Designing a nanobody against a Tyr recombinase domain-containing protein

The target is a Tyr recombinase domain-containing protein from Bacteroidota.

Target sequence, possibly a single domain of the protein: MNIELIHRPKRYNPLPQVLSACEVTQIINVLENIKHKCMLSLIYSAGLRRSELLHMKIKDIDSQRMQLRILHSKGRKDRITPLSETALKLLRQYYLKYKPKDYLFEGQQGEQYSERSLALVLKNACLKAGIKKKVNLHMLRHSYATHLLEGGTDLRYIQELLGHKSSRTTEIYTHVSQKAINKIISPLDKLSIKIKGNEKI

Starting nanobody, numbered sequentially rather than by an antibody scheme: QLQLVESGGGLVQAGGSLRLSCTASGSPLAMGWFRQGPGKEREFVAYITGRSGITYYADSVKGRFTISRDNAKNTLYLQMNSLKSEDTAVYYCAAWYFEGDDFYEVWGKGTRVTVSS

Here is the predicted structure of the unmutated complex.
């Protein structure tokens, strides 16, 4: 009686679709609006969930410590991840142009930027970049994790960076220090992102 | 819900070899081996990425251990050569998945490796 009695295994399970580094670069680089470029870059740079990006506030960016504070993670406590150097450069250009007051990314009336608008930014970027496969915001987060794995980042750190969901897993706990987390290089910093704005006005 | 089953553990003399295996379901992003020796914390041994097949090893096992994967059988292997007494541990298979927004791991129950002098 060694049968998986109720188990309905996925006998043919293709790997989840992720974006290559080249595809991420193309998607980000077609964006001329610095706000849109920052939003997609920040999601990929830190593996943010859509809600985490949209709730982010200016005070959550710590350029002195090069840290990003991510609040109200789904089913998790707050977490701190490294701030990408590339993301910071883009955010400084964004801040100079848009001067947000509270939410990092504002809608037209100063409110939180909408989920629908963010989805359209990605859709339009993919169309402009000629990306034929269907792309959604979850794929940016998946690509972040995959690119870290392929670059040799310890899986324990990847779990901490993503804010892992403990309710479904047997805990493998080791001491994963914030100091060690802070040294991890964002995969965004390995891409050739166009950073020059047209801020000469 | 998902389970990993390890096999291949046992008693072996120093300098000998063993091959561990682990079968997973689904399409994990990565699979790997960890071990826990007597009185020690669980430590990383090796992992392999799912699509690209890129491998990573702890310094303590480089050149002696080889991780590999048979995608058709969805099976992970660890070939352990030139075994030392400090390799004595319970070896755990692990797999990492993305589903939607969730990144999570699944662990085996472990297989014991004992290296005698």

Every structure and every effect on binding described here is a computational prediction, not a measurement.

What happens with isoleucine in place of the binder's Phe98 and glutamate in place of Tyr104?

Prediction: Binding is expected to stay about the same, and the starting design remains the incumbent, the best design so far. Phe98 lies against target Arg141, His142, Ala145 and Leu162, of which the smaller isoleucine keeps His142 and Leu162. Neither residue at 104 makes a steady contact. The binder shifts and finds new contacts, including some with target Tyr173, which may offset the lost ring.

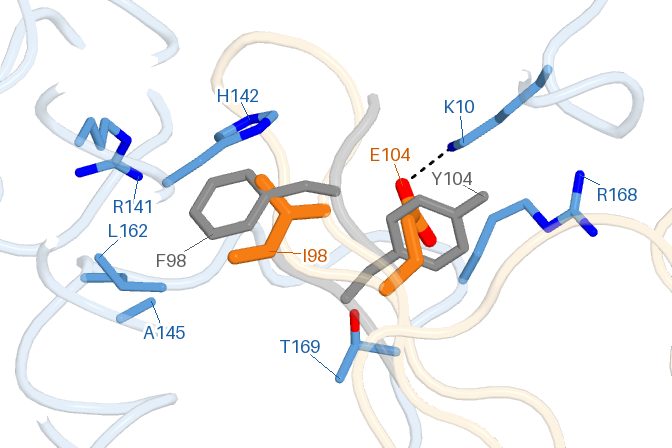
Isoleucine in place of Phe98 and glutamate in place of Tyr104, with old side chains gray, new ones orange and target residues, including Arg141, His142 and Leu162, blue. Only one of the repeated predictions is pictured each time, with dashes for its possible hydrogen bonds; some don't hold up in repeat predictions, and the text doesn't count them.

How does the binder fare with lysine in place of Thr49 and alanine in place of Gly100?

Prediction: The pair is predicted to impair binding and is dropped. Thr49 rests against target Leu149, while lysine also reaches Glu150 and hydrogen-bonds to the backbone of both. Position 100 only grazes target His138 either way. The pose shifts, however, and binder Ile54 and Tyr56 lose interactions with target Glu150 and Gly152, respectively. The new bonds may not repay that disturbance.

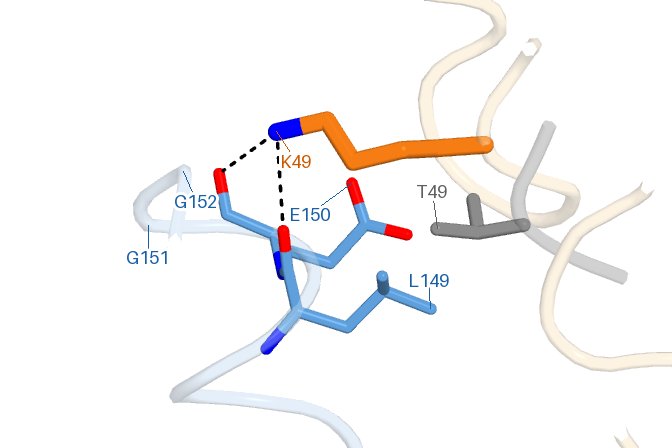
Lysine in place of Thr49, shown with target Leu149, Glu150, Gly151 and Gly152.

What follows from phenylalanine in place of the binder's Leu29 and aspartate in place of Glu99?

Prediction: Predicted binding is stronger, and this variant becomes the incumbent. Leucine touches only target Leu149, whereas phenylalanine spreads across Ala145, Thr146, Leu149 and Leu155. A broad ring plausibly suits this largely nonpolar helical surface. Position 99 merely loses a faint contact with target Lys10, though this variant alone cannot separate the two mutations.

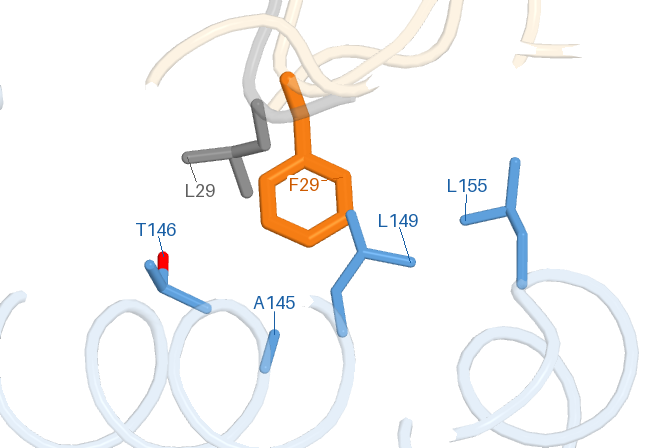
Phenylalanine in place of Leu29, shown with target Ala145, Thr146, Leu149 and Leu155.

What if glutamate returns in place of the binder's Asp99?

Prediction: Predicted binding is essentially unchanged, so the incumbent keeps Asp99. Neither acidic side chain holds a steady contact with the target. This suggests that Phe29 supplies the preceding gain.

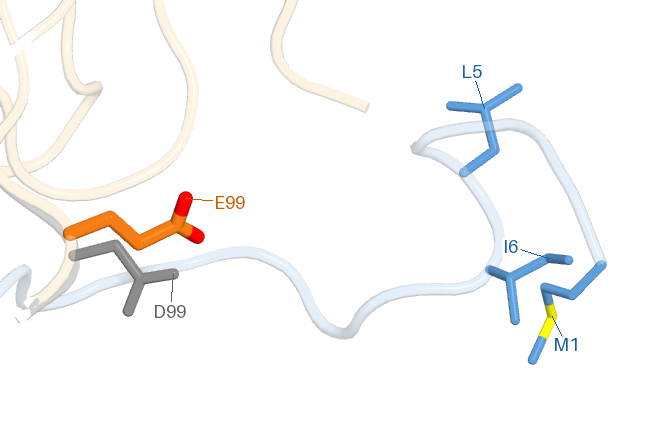
Glutamate in place of Asp99, shown with target Met1, Leu5 and Ile6.

What is the effect of serine in place of the binder's Thr49?

Prediction: This mutation is predicted to improve binding and joins the incumbent. Serine lacks threonine's methyl group but still meets target Leu149. Elsewhere, binder Tyr56 gains contact with that leucine, binder Arg51 reaches target Leu15, and binder Ser27 bonds to the backbone of target Asn13. The smaller side chain may let its surroundings settle closer to the target.

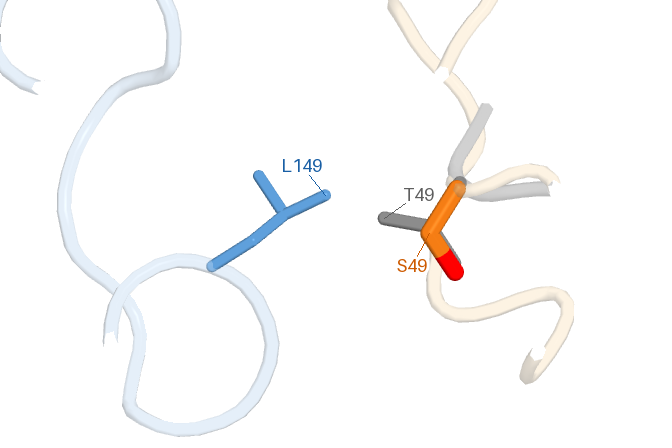
Serine in place of Thr49, shown with target Leu149.

How does a variant with aspartate in place of the binder's Gly26 and glutamine in place of Asp101 compare?

Prediction: Predicted binding is far weaker, and the incumbent stands. Position 26 loses a glancing contact with target Asn13. Gln101 preserves the aspartate's hydrogen bonds to target His138 and Arg141, but removes a negative charge near target Arg49 and Arg141. The pose also shifts, breaking hydrogen bonds to target Asn13, Pro16 and Gln159. Either the lost charge or the loss of glycine's flexibility could be responsible.

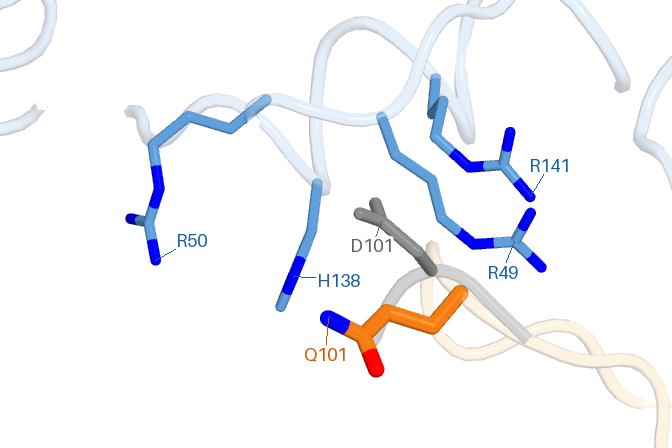
Glutamine in place of Asp101, shown with target Arg49, Arg50, His138 and Arg141.

What happens with valine in place of the binder's Ala30 and methionine in place of Gly50?

Prediction: Together they are predicted to improve binding, and both are carried forward. Valine touches target Leu155 as alanine does, and methionine, like glycine, only brushes target Leu15, so the local contacts do not explain the gain. It may arise farther away, where binder Phe103 adds contact with target His164 and a backbone-to-backbone hydrogen bond with Lys165, and the backbone of binder Asp101 bonds to target Arg49.

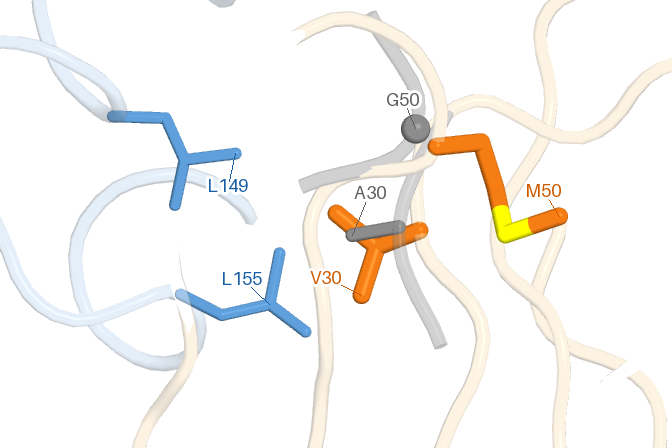
Valine in place of Ala30 and methionine in place of Gly50, shown with target Leu149 and Leu155.

What comes of isoleucine in place of the binder's Ser27 and glutamine in place of Phe29?

Prediction: This variant is predicted to impair binding severely and is set aside. Isoleucine trades serine's hydrogen bond to the backbone of target Pro14 for nonpolar contact with Pro14 and Leu15. Glutamine leaves the ring's site on target His142, Ala145, Thr146 and Leu149 and touches Pro16 instead. Uncovering that helical patch is a likely cost, although the mutation at 27 may contribute.

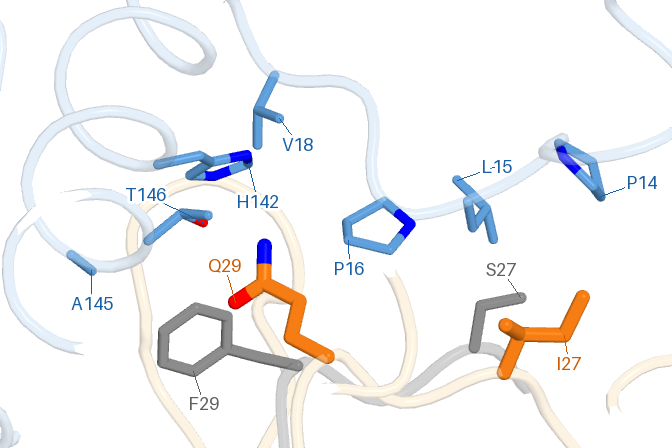
Isoleucine in place of Ser27 and glutamine in place of Phe29, shown with target residues including Pro14, Leu15, Pro16, His142 and Ala145.

What about tyrosine in place of the binder's Ile54 and asparagine in place of Glu105?

Prediction: Predicted binding is weaker, so neither is kept. Tyrosine retains isoleucine's contact with target Glu150 and adds Leu149. Glu105 hydrogen-bonds to target Gln159, bonds through its backbone to Ser167 and lies against Glu171, while the shorter asparagine hardly reaches Gln159. Losing this polar network may outweigh anything the tyrosine adds.

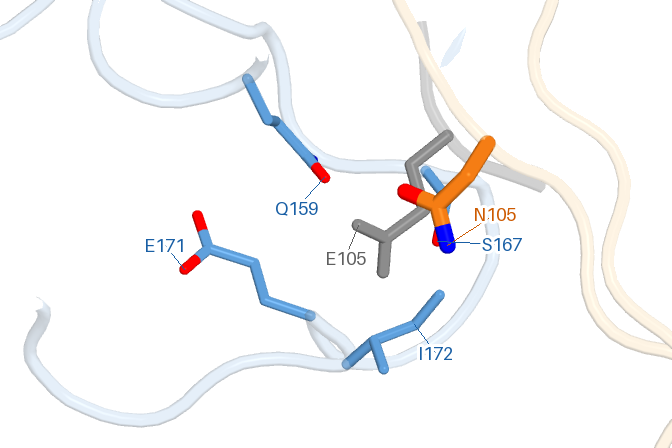
Asparagine in place of Glu105, shown with target Gln159, Ser167, Glu171 and Ile172.

How does the binder respond to leucine in place of both Arg51 and Trp96?

Prediction: Much weaker binding is predicted, and the incumbent is unchanged. Leu51 keeps arginine's contacts with target Leu15 and Val18 and adds Pro16. Leu96 still meets target Leu155 but lacks tryptophan's reach to Gln159. The binder repositions, and its Phe29 loses target Ala145. The bulky tryptophan may help support the pose, but its role cannot be separated from the arginine's.

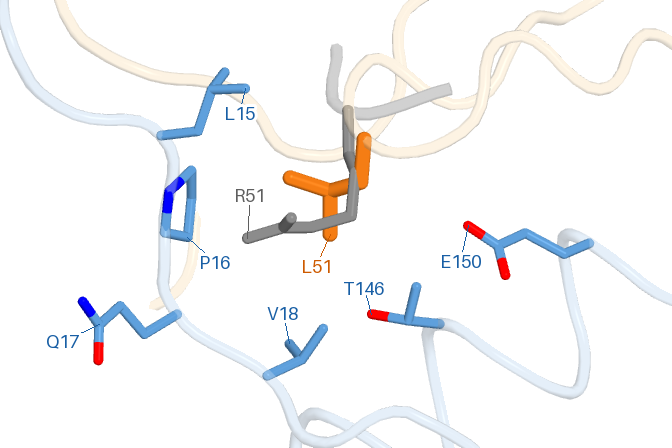
Leucine in place of Arg51, shown with target residues including Leu15, Pro16 and Val18.

What does threonine in place of the binder's Phe103 do?

Prediction: On its own it is predicted to impair binding greatly, so Phe103 stays. Phenylalanine sits against target Gln159, Leu162 and His164, with its backbone bonded to that of Lys165. Threonine engages only His164, albeit with a hydrogen bond. Binder Phe29 also loses target Ala145, Thr146 and Leu149, suggesting that the ring at 103 helps seat the wider interface.

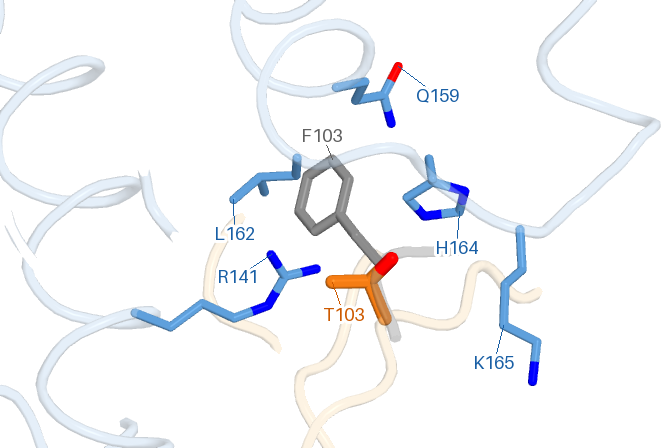
Threonine in place of Phe103, shown with target Arg141, Gln159, Leu162, His164 and Lys165.

What results from arginine in place of the binder's Ile54 and leucine in place of Phe103?

Prediction: Predicted binding is weaker, and the variant is discarded. Arginine stays against target Glu150, as isoleucine does, and adds a hydrogen bond to its backbone. Of the phenylalanine's partners, leucine retains only target Leu162. Nonpolar character alone may be insufficient at 103, though the arginine could share the blame.

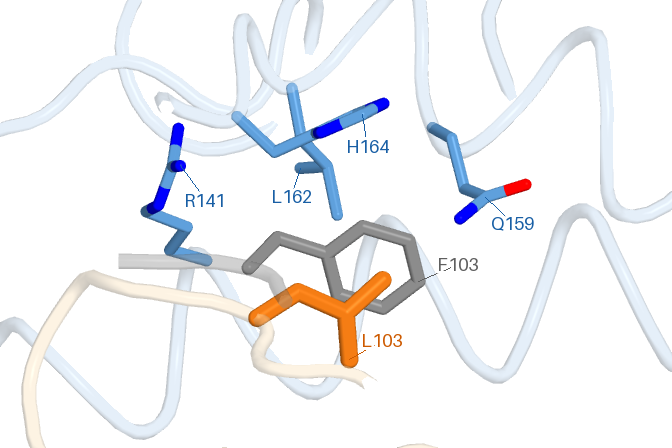
Leucine in place of Phe103, shown with target Arg141, Gln159, Leu162 and His164.

What if leucine returns in place of the binder's Phe29?

Prediction: The reversal is predicted to impair binding, and the incumbent keeps Phe29. Where the ring covers target His142, Ala145, Thr146 and Leu149, leucine just skims Thr146. With no accompanying mutation, this supports the idea that the patch favors a broad aromatic side chain.

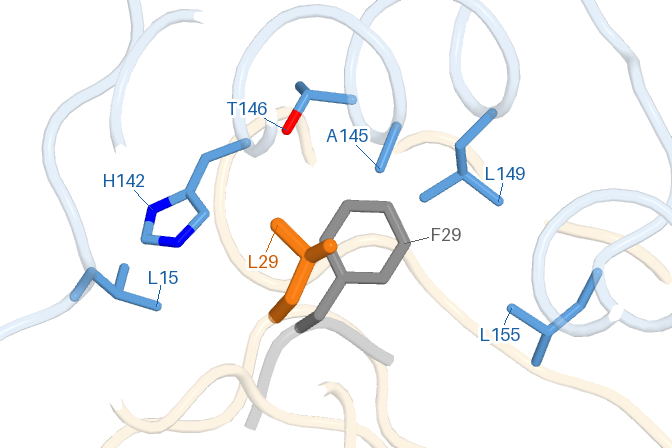
Leucine in place of Phe29, shown with target residues including His142, Ala145, Thr146 and Leu149.

How does the binder fare with glutamate in place of Ser27 and asparagine in place of Ile54?

Prediction: Weaker binding is predicted, and both mutations are left behind. Glutamate touches target Leu15 but gives up serine's hydrogen bond to the Pro14 backbone. Asparagine makes only marginal contact with target Glu150, against which isoleucine rests. Either loss could account for the result.

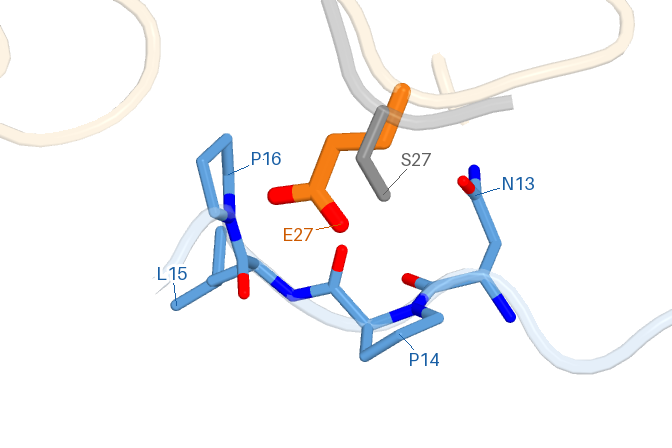
Glutamate in place of Ser27, shown with target Asn13, Pro14, Leu15 and Pro16.

What happens with tyrosine in place of the binder's Arg51 and leucine in place of Phe103?

Prediction: Predicted binding is far weaker, and the incumbent holds. Tyrosine keeps arginine's contact with target Val18 but loses Leu15, and Leu103 again reaches only target Leu162. The drop is larger than in the earlier variant containing Leu103, which hints that position 51 matters too, although neither variant isolates it.

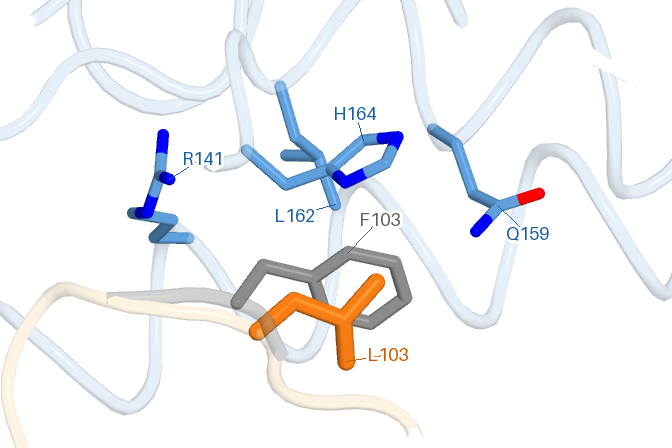
Leucine in place of Phe103, drawn with target Arg141, Gln159, Leu162 and His164.

The best design overall has phenylalanine in place of Leu29, valine in place of Ala30, serine in place of Thr49, methionine in place of Gly50 and aspartate in place of Glu99. Its predicted binding is far stronger than the starting design's, and its interface is modelled with confidence.

Final sequence: QLQLVESGGGLVQAGGSLRLSCTASGSPFVMGWFRQGPGKEREFVAYISMRSGITYYADSVKGRFTISRDNAKNTLYLQMNSLKSEDTAVYYCAAWYFDGDDFYEVWGKGTRVTVSS

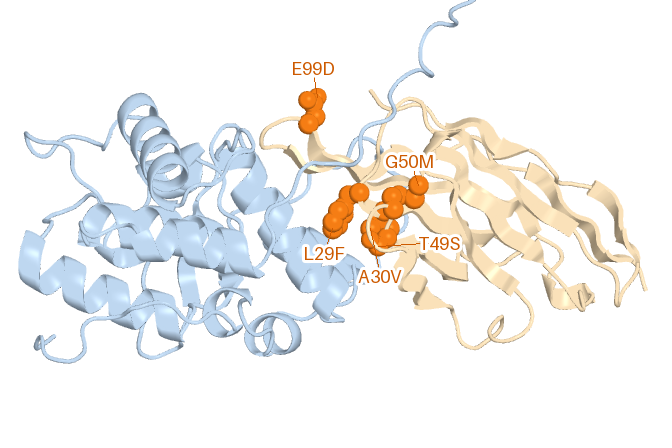
The whole final complex, with the target pale blue, the binder pale orange and the side chains that differ from the start as orange spheres.

The predictions most clearly favor phenylalanine at binder positions 29 and 103, the former covering the target helix from His142 to Leu149 and the latter lying against target Gln159, Leu162 and His164. They also favor a small serine at 49 beside target Leu149, and binder Val30 and Met50 as a pair. Position 99 accepts either acidic residue, and isoleucine at 98 with glutamate at 104 is tolerated in the starting design.

On the less certain evidence of paired mutations, the predictions favor keeping binder Asp101 near target Arg49, His138 and Arg141, a long hydrogen-bonding glutamate at 105 for target Gln159, and a bulky tryptophan at 96 against target Leu155 and Gln159. The same caution applies to keeping binder Gly26, Ser27, Arg51 and Ile54. Above all, they argue against smaller or polar replacements for the rings at 29 and 103, and against giving up broad contact for a new hydrogen bond.